Nanobody variants against the ethyl tert-butyl ether degradation protein EthD

A helical phenylalanine marked this site on EthD. It formed a hydrophobic patch with a methionine and a valine from a neighbouring strand, bordered by glutamine and glutamate side chains. All structures and rankings here were computed, and none reflects a measured affinity.

Target sequence: MIKVSVLYPNKAGVRFDLSYYCNEHMEIVRECLGAACKGIAVDAAISSDPLQPYCAIGHLFFDSVEVFQQAFAPHAERIMGDLPNFTDSQPLVQISDVLMAP

Starting nanobody (VHH) sequence: QVQLVESGGALVQPGGSLRLSCAASGFDFSSSNMSWYRQAPGKEREWVAAILSKSGATSYEDSVKGRFTISRDDARNTVYLQMNSLKPEDTAVYYCARLGLEGGRLQLYWGQGTQVTVSS

In the starting design, the binder's CDR3 covered target Phe72, Met80 and Val93, while CDR1 and CDR2 met Glu66, Gln69 and Gln70. Framework residues lay against target Ala73, Pro74 and Glu77. Each variant was made from the running best, initially this design, and compared with it.

1. L52Y replaced a CDR2 leucine that rested against target Glu66, Gln69 and Gln70. The variant ranked lower and could not be placed reliably on the target. The tyrosine ring may have been too large to lie against the helix as leucine had.

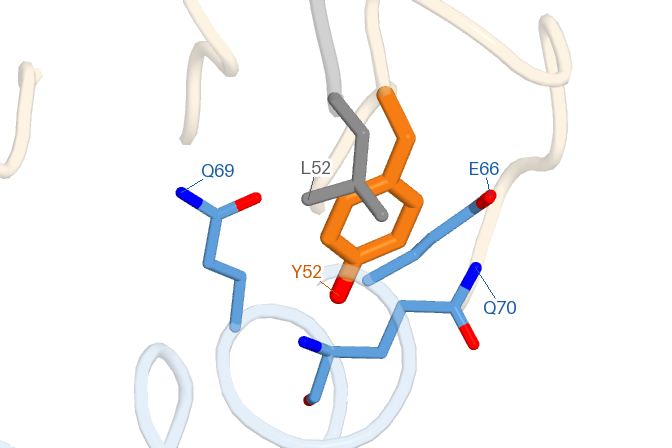
L52Y beside target Glu66, Gln69 and Gln70, with the old side chain in gray, the new one in orange and target residues in blue. Throughout, dashed lines are the polar contacts of just the one model drawn; the text counts only contacts that most of the models share.

2. A57Q, R105Y and L106S came together. Binder Ala57 in CDR2 had grazed target Gln70. In CDR3, Arg105 had hydrogen-bonded to the backbone of target Gln90 and Pro91 and leaned on Gln90 and Leu92, while Leu106 had covered target Phe72, Met80 and Val93. Computed binding went down, and the binding mode became uncertain. Putting a small polar serine on the hydrophobic patch was a plausible cause, though it was not tested alone.

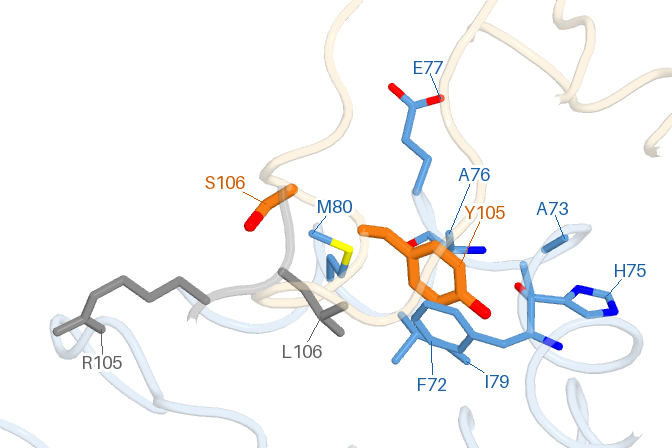
R105Y and L106S laid onto the earlier design's pose, with target residues including Phe72, Ala76, Glu77 and Met80.

3. R105I changed only that arginine, with its hydrogen bonds to the target's Gln90–Pro91 loop and its contact with Leu92. This was a far better predicted binder and became the running best. Ile105 kept just the packing against Gln90. The hydrogen bonds may not have repaid the cost of ordering and partly desolvating a long charged side chain, and a β-branched residue may also have favored an extended CDR3 backbone.

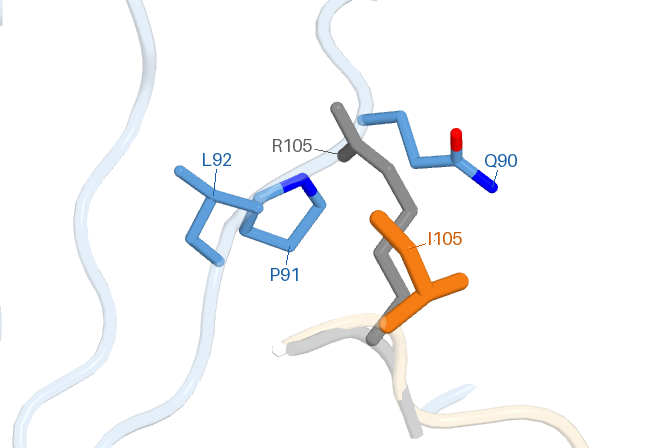
R105I with target Gln90, Pro91 and Leu92.

4. L101I exchanged a CDR3 leucine lying on target Val93 for its isomer. The variant ranked far lower. Ile101 still met Val93, so the contacts did not explain the drop. Branching closer to the backbone may have disturbed the shape of the loop.

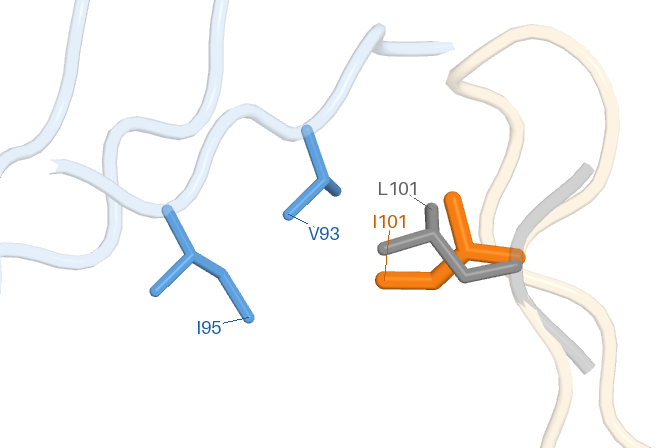
L101I with target Val93 and Ile95.

5. N33I altered a CDR1 asparagine that had hydrogen-bonded to target Gln69 at the start but only brushed it in the running best. Computed binding went up, and the substitution was carried forward with R105I. Ile33 packed against Gln69, suggesting that nonpolar contact with the glutamine was worth more than a marginal polar one.

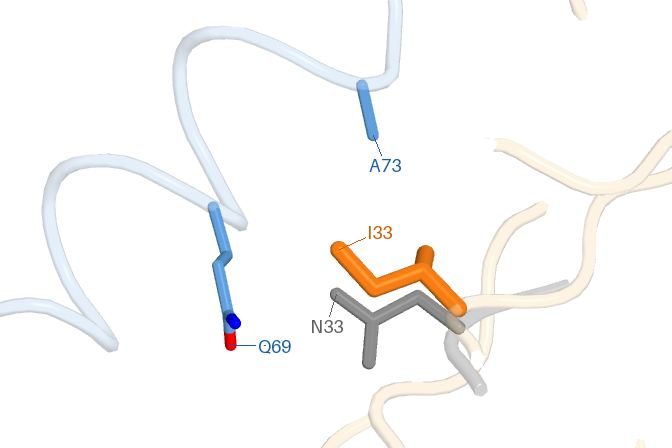
N33I near target Gln69 and Ala73.

6. Q107L replaced a CDR3 glutamine in glancing contact with target Met80. The result was a poorer predicted binder. Leu107 made equally little contact with Met80, so it may have added hydrophobic surface without burying it.

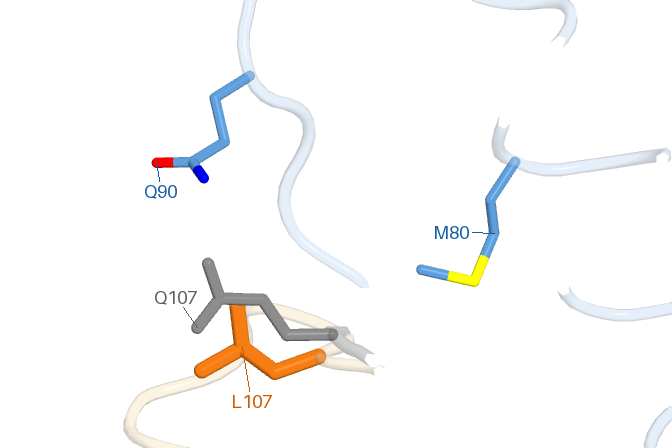
Q107L with target Met80 and Gln90.

7. A57K, L101I and I105R were combined. Binder Ala57 had skimmed target Glu66 and Gln70, Leu101 had rested on Val93, and Ile105 on Gln90. Computed binding fell sharply. Lys57 lay against Gln70 and Arg105 against Gln90 and Leu92, while Ile101 had no lasting contact. Ile101 and Arg105 had each been much the poorer option in single comparisons and probably accounted for the loss.

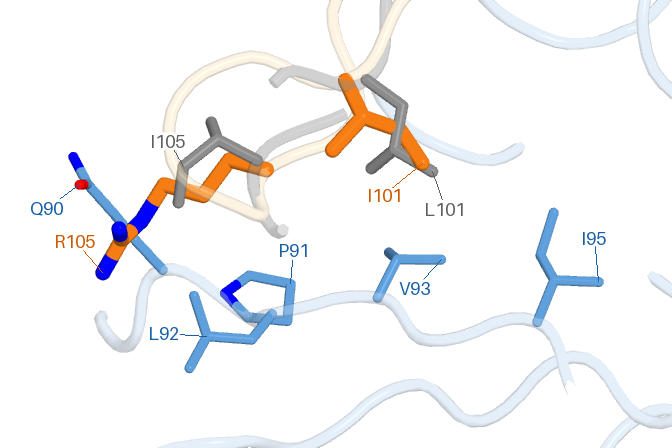
I105R and L101I with target Gln90, Pro91, Leu92, Val93 and Ile95.

8. A50P, G104A and L108I spanned two loops. In CDR2, Ala50 had lightly touched target Ala73. In CDR3, Gly104 had shared a backbone hydrogen bond with target Val93, and Leu108 had sat on Ala76 and Glu77. The ranking was essentially unchanged, and the running best stayed. Pro50 packed against target Ala73 and Pro74, Ala104 kept the hydrogen bond and met Leu92, and Ile108 also reached Met80. Binder Leu101, however, lost its contact with Val93, which may have offset these additions.

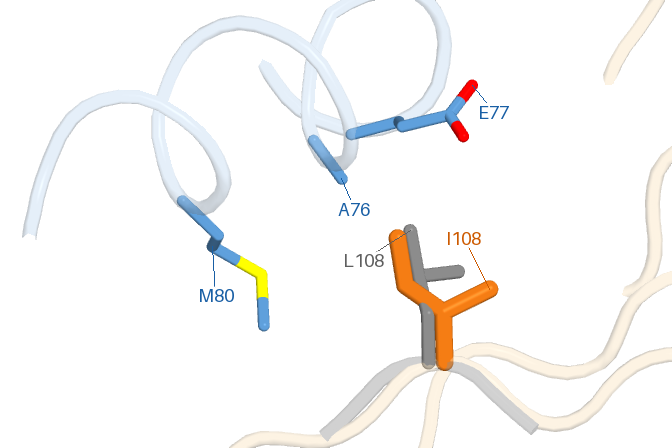
L108I with target Ala76, Glu77 and Met80.

9. A57K, L101I and Q107H changed the binder's alanine near target Glu66 and Gln70, its leucine on Val93 and its glutamine at the edge of Met80. The variant ranked lower. Lys57 packed against Gln70 and hydrogen-bonded to it, but Ile101 only grazed Val93 and Ile95, and His107 stayed marginal at Met80. Given variant 4, L101I was the likeliest cause.

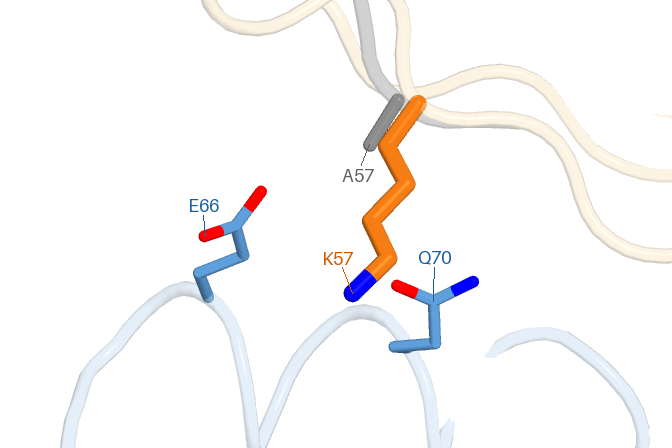
A57K near target Glu66 and Gln70.

10. G104V added a side chain to the CDR3 glycine whose backbone paired with target Val93. Computed binding went down. Val104 retained the hydrogen bond and gained contact with target Leu92, so the contacts offered no explanation. Since alanine had been tolerated within variant 8, the bulkier, branched valine may have strained the loop.

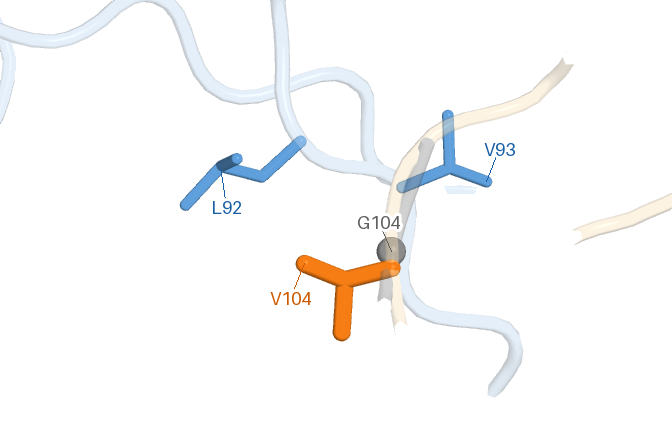
G104V beside target Leu92 and Val93.

11. I33Y, G103L and I105M replaced the binder's isoleucines on target Gln69 and Gln90, along with a CDR3 glycine that just reached Leu92. This was a far poorer predicted binder, with no dependable model of the complex. Tyrosine may have crowded the helix, or methionine may have lacked the rigidity of Ile105, but the effects could not be separated.

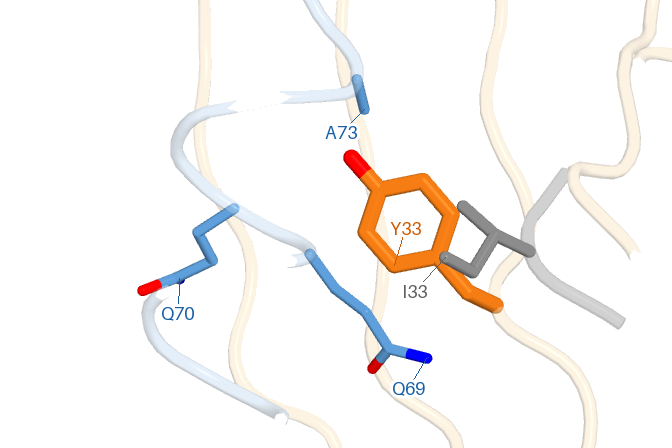
I33Y with target Gln69, Gln70 and Ala73.

12. S53P, Q107L and L108I were made together. Binder Ser53 in CDR2 had no consistent target contact, Gln107 had brushed target Met80, and Leu108 had lain on Ala76 and Glu77. The variant ranked higher, and all three substitutions entered the running best. Ile108 extended its packing to Met80, while Pro53 lightly touched Gln69 and Leu107 skimmed Met80 and Gln90. Proline may have stiffened CDR2, and Ile108 may have covered the patch more fully. No single substitution could be credited, since Q107L alone had ranked lower and L108I had been part of a neutral variant.

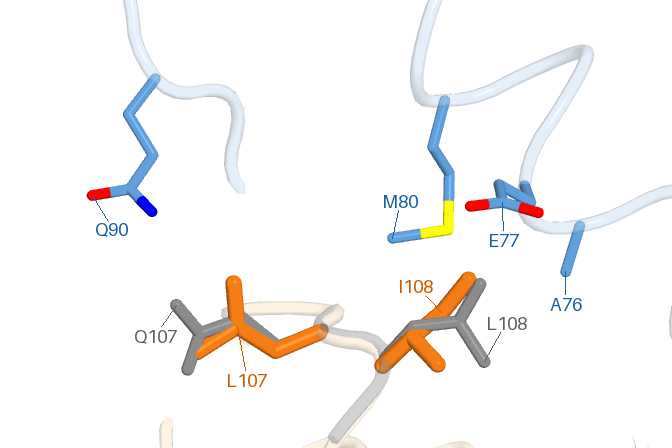
L108I and Q107L with target Ala76, Glu77, Met80 and Gln90.

13. G103M placed a long side chain on the CDR3 glycine at the fringe of target Leu92. Computed binding held about level, and the substitution was not kept. Met103 also made only faint contact with Leu92, probably because it pointed mostly toward solvent.

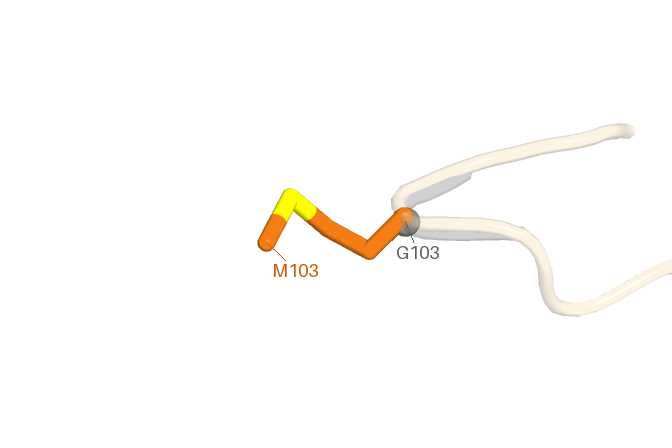
G103M, with no target residue near enough to be drawn.

14. S55T, L99I and I108W altered CDR2 and CDR3. Binder Ser55 had hydrogen-bonded to target Glu66, Leu99 had packed against Phe72 and Ala76, and Ile108 against Ala76, Glu77 and Met80. The variant ranked far lower. Thr55 touched Glu66 without the hydrogen bond, Ile99 lost Phe72, and Trp108 lost Met80. Any of these losses could have contributed, and the tryptophan's extra size brought no new partners.

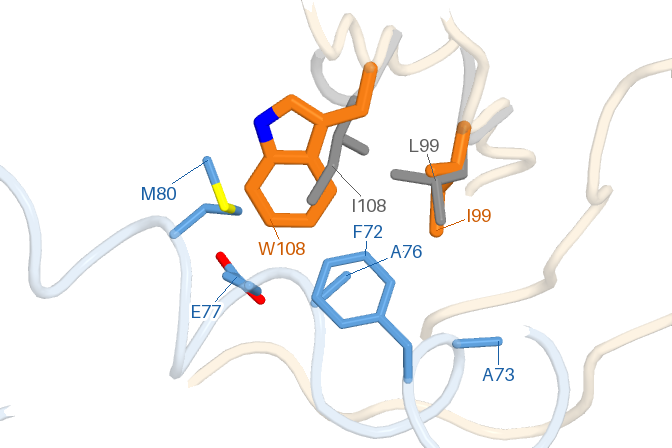
I108W and L99I with target Phe72, Ala73, Ala76, Glu77 and Met80.

15. S59R, L101N and L107V replaced a CDR2 serine that grazed target Gln70 and Pro74, the leucine on target Val93, and the leucine loosely beside Met80 and Gln90. Computed binding dropped steeply, and no reliable pose emerged. A polar asparagine in place of the sensitive Leu101 was a likely contributor, although the long, charged Arg59 could also have interfered.

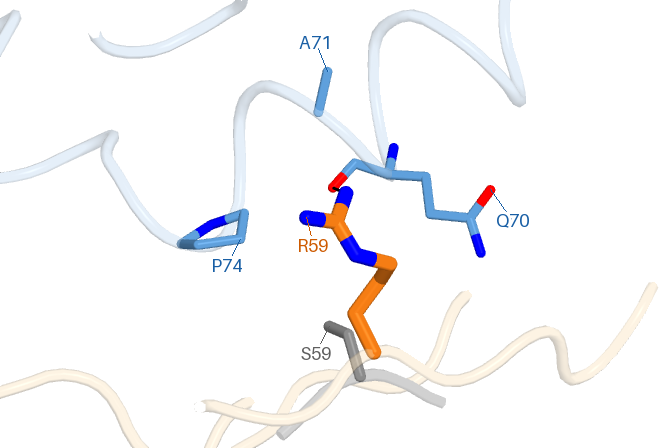
S59R near target Gln70, Ala71 and Pro74.

16. L101I, L106F and I108L all lay in CDR3. Binder Leu101 had contacted target Val93, Leu106 had spanned Phe72, Met80 and Val93, and Ile108 had met Ala76, Glu77 and Met80. The combination was a far poorer predicted binder. Phe106 kept the leucine's partners and added target Phe68, but Ile101 left Val93 and only brushed Ile95, and Leu108 lost Ala76. L101I alone had caused a large drop, so the effect of Phe106 remained open.

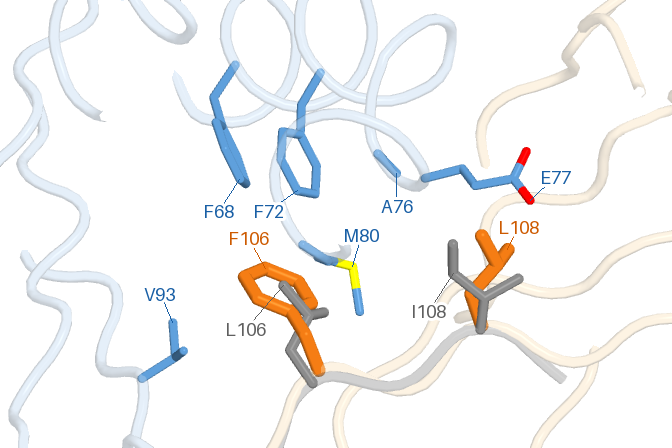
L106F and I108L with target Phe68, Phe72, Ala76, Glu77, Met80 and Val93.

17. S55Y replaced the CDR2 serine that hydrogen-bonded to target Glu66. The variant ranked lower. Tyr55 made no stable contact with the target, probably because its ring held the hydroxyl too far out to serve the same role.

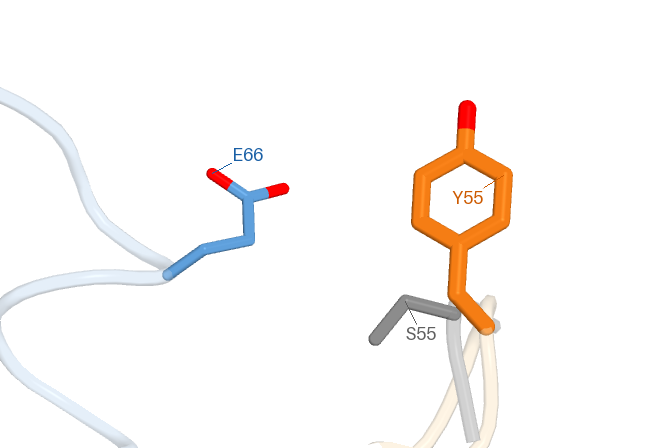
S55Y with target Glu66.

The best design overall was variant 12, which carried N33I, S53P, R105I, Q107L and L108I. It ranked far higher than the start, and its interface was predicted with confidence.

Final sequence: QVQLVESGGALVQPGGSLRLSCAASGFDFSSSIMSWYRQAPGKEREWVAAILPKSGATSYEDSVKGRFTISRDDARNTVYLQMNSLKPEDTAVYYCARLGLEGGILLIYWGQGTQVTVSS

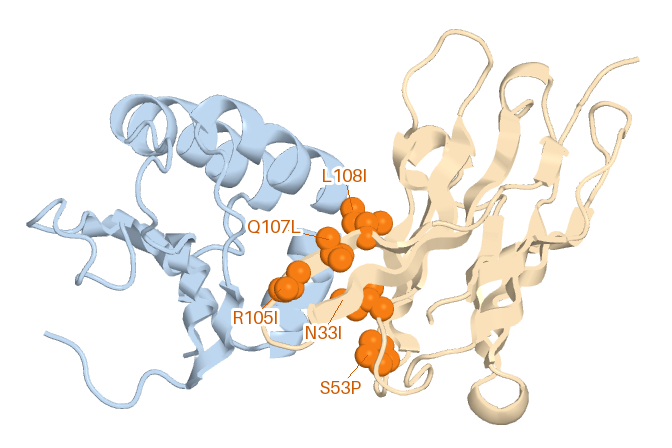
The whole final complex, with the target in pale blue, the binder in pale orange and the side chains that differ from the start as orange spheres.

The predictions favored an aliphatic CDR3 face over the target's hydrophobic patch. Binder Leu99 lay on Phe72 and Ala76, Leu101 on Val93, Leu106 across Phe72, Met80 and Val93, and Ile108 on Ala76, Glu77 and Met80. Binder Gly104 supplied a backbone hydrogen bond to the target strand at Val93. Even against target Gln69 and Gln90, isoleucine was preferred to the original polar residues at binder positions 33 and 105.

Along the helical part of the site, the favored design kept binder Leu52 against Glu66, Gln69 and Gln70, the short hydroxyl side chain of Ser55 bonded to Glu66, and the backbone of Thr58 bonded to Gln70. In the framework, which was not varied, Trp47 covered target Pro74, while Tyr37, Trp110 and a salt bridge from Arg45 engaged target Glu77.

Single substitutions in these predictions argued against tyrosine at binder positions 52 and 55, valine at 104, and most strongly isoleucine at 101 and arginine at 105. Polar residues at 101 or 106 and large aromatics at 33 or 108 also looked unfavorable, but appeared only in combinations. Position 103 tolerated methionine without benefit. Overall, computed binding seemed to depend more on the shape of each side chain than on added bulk or extra contacts.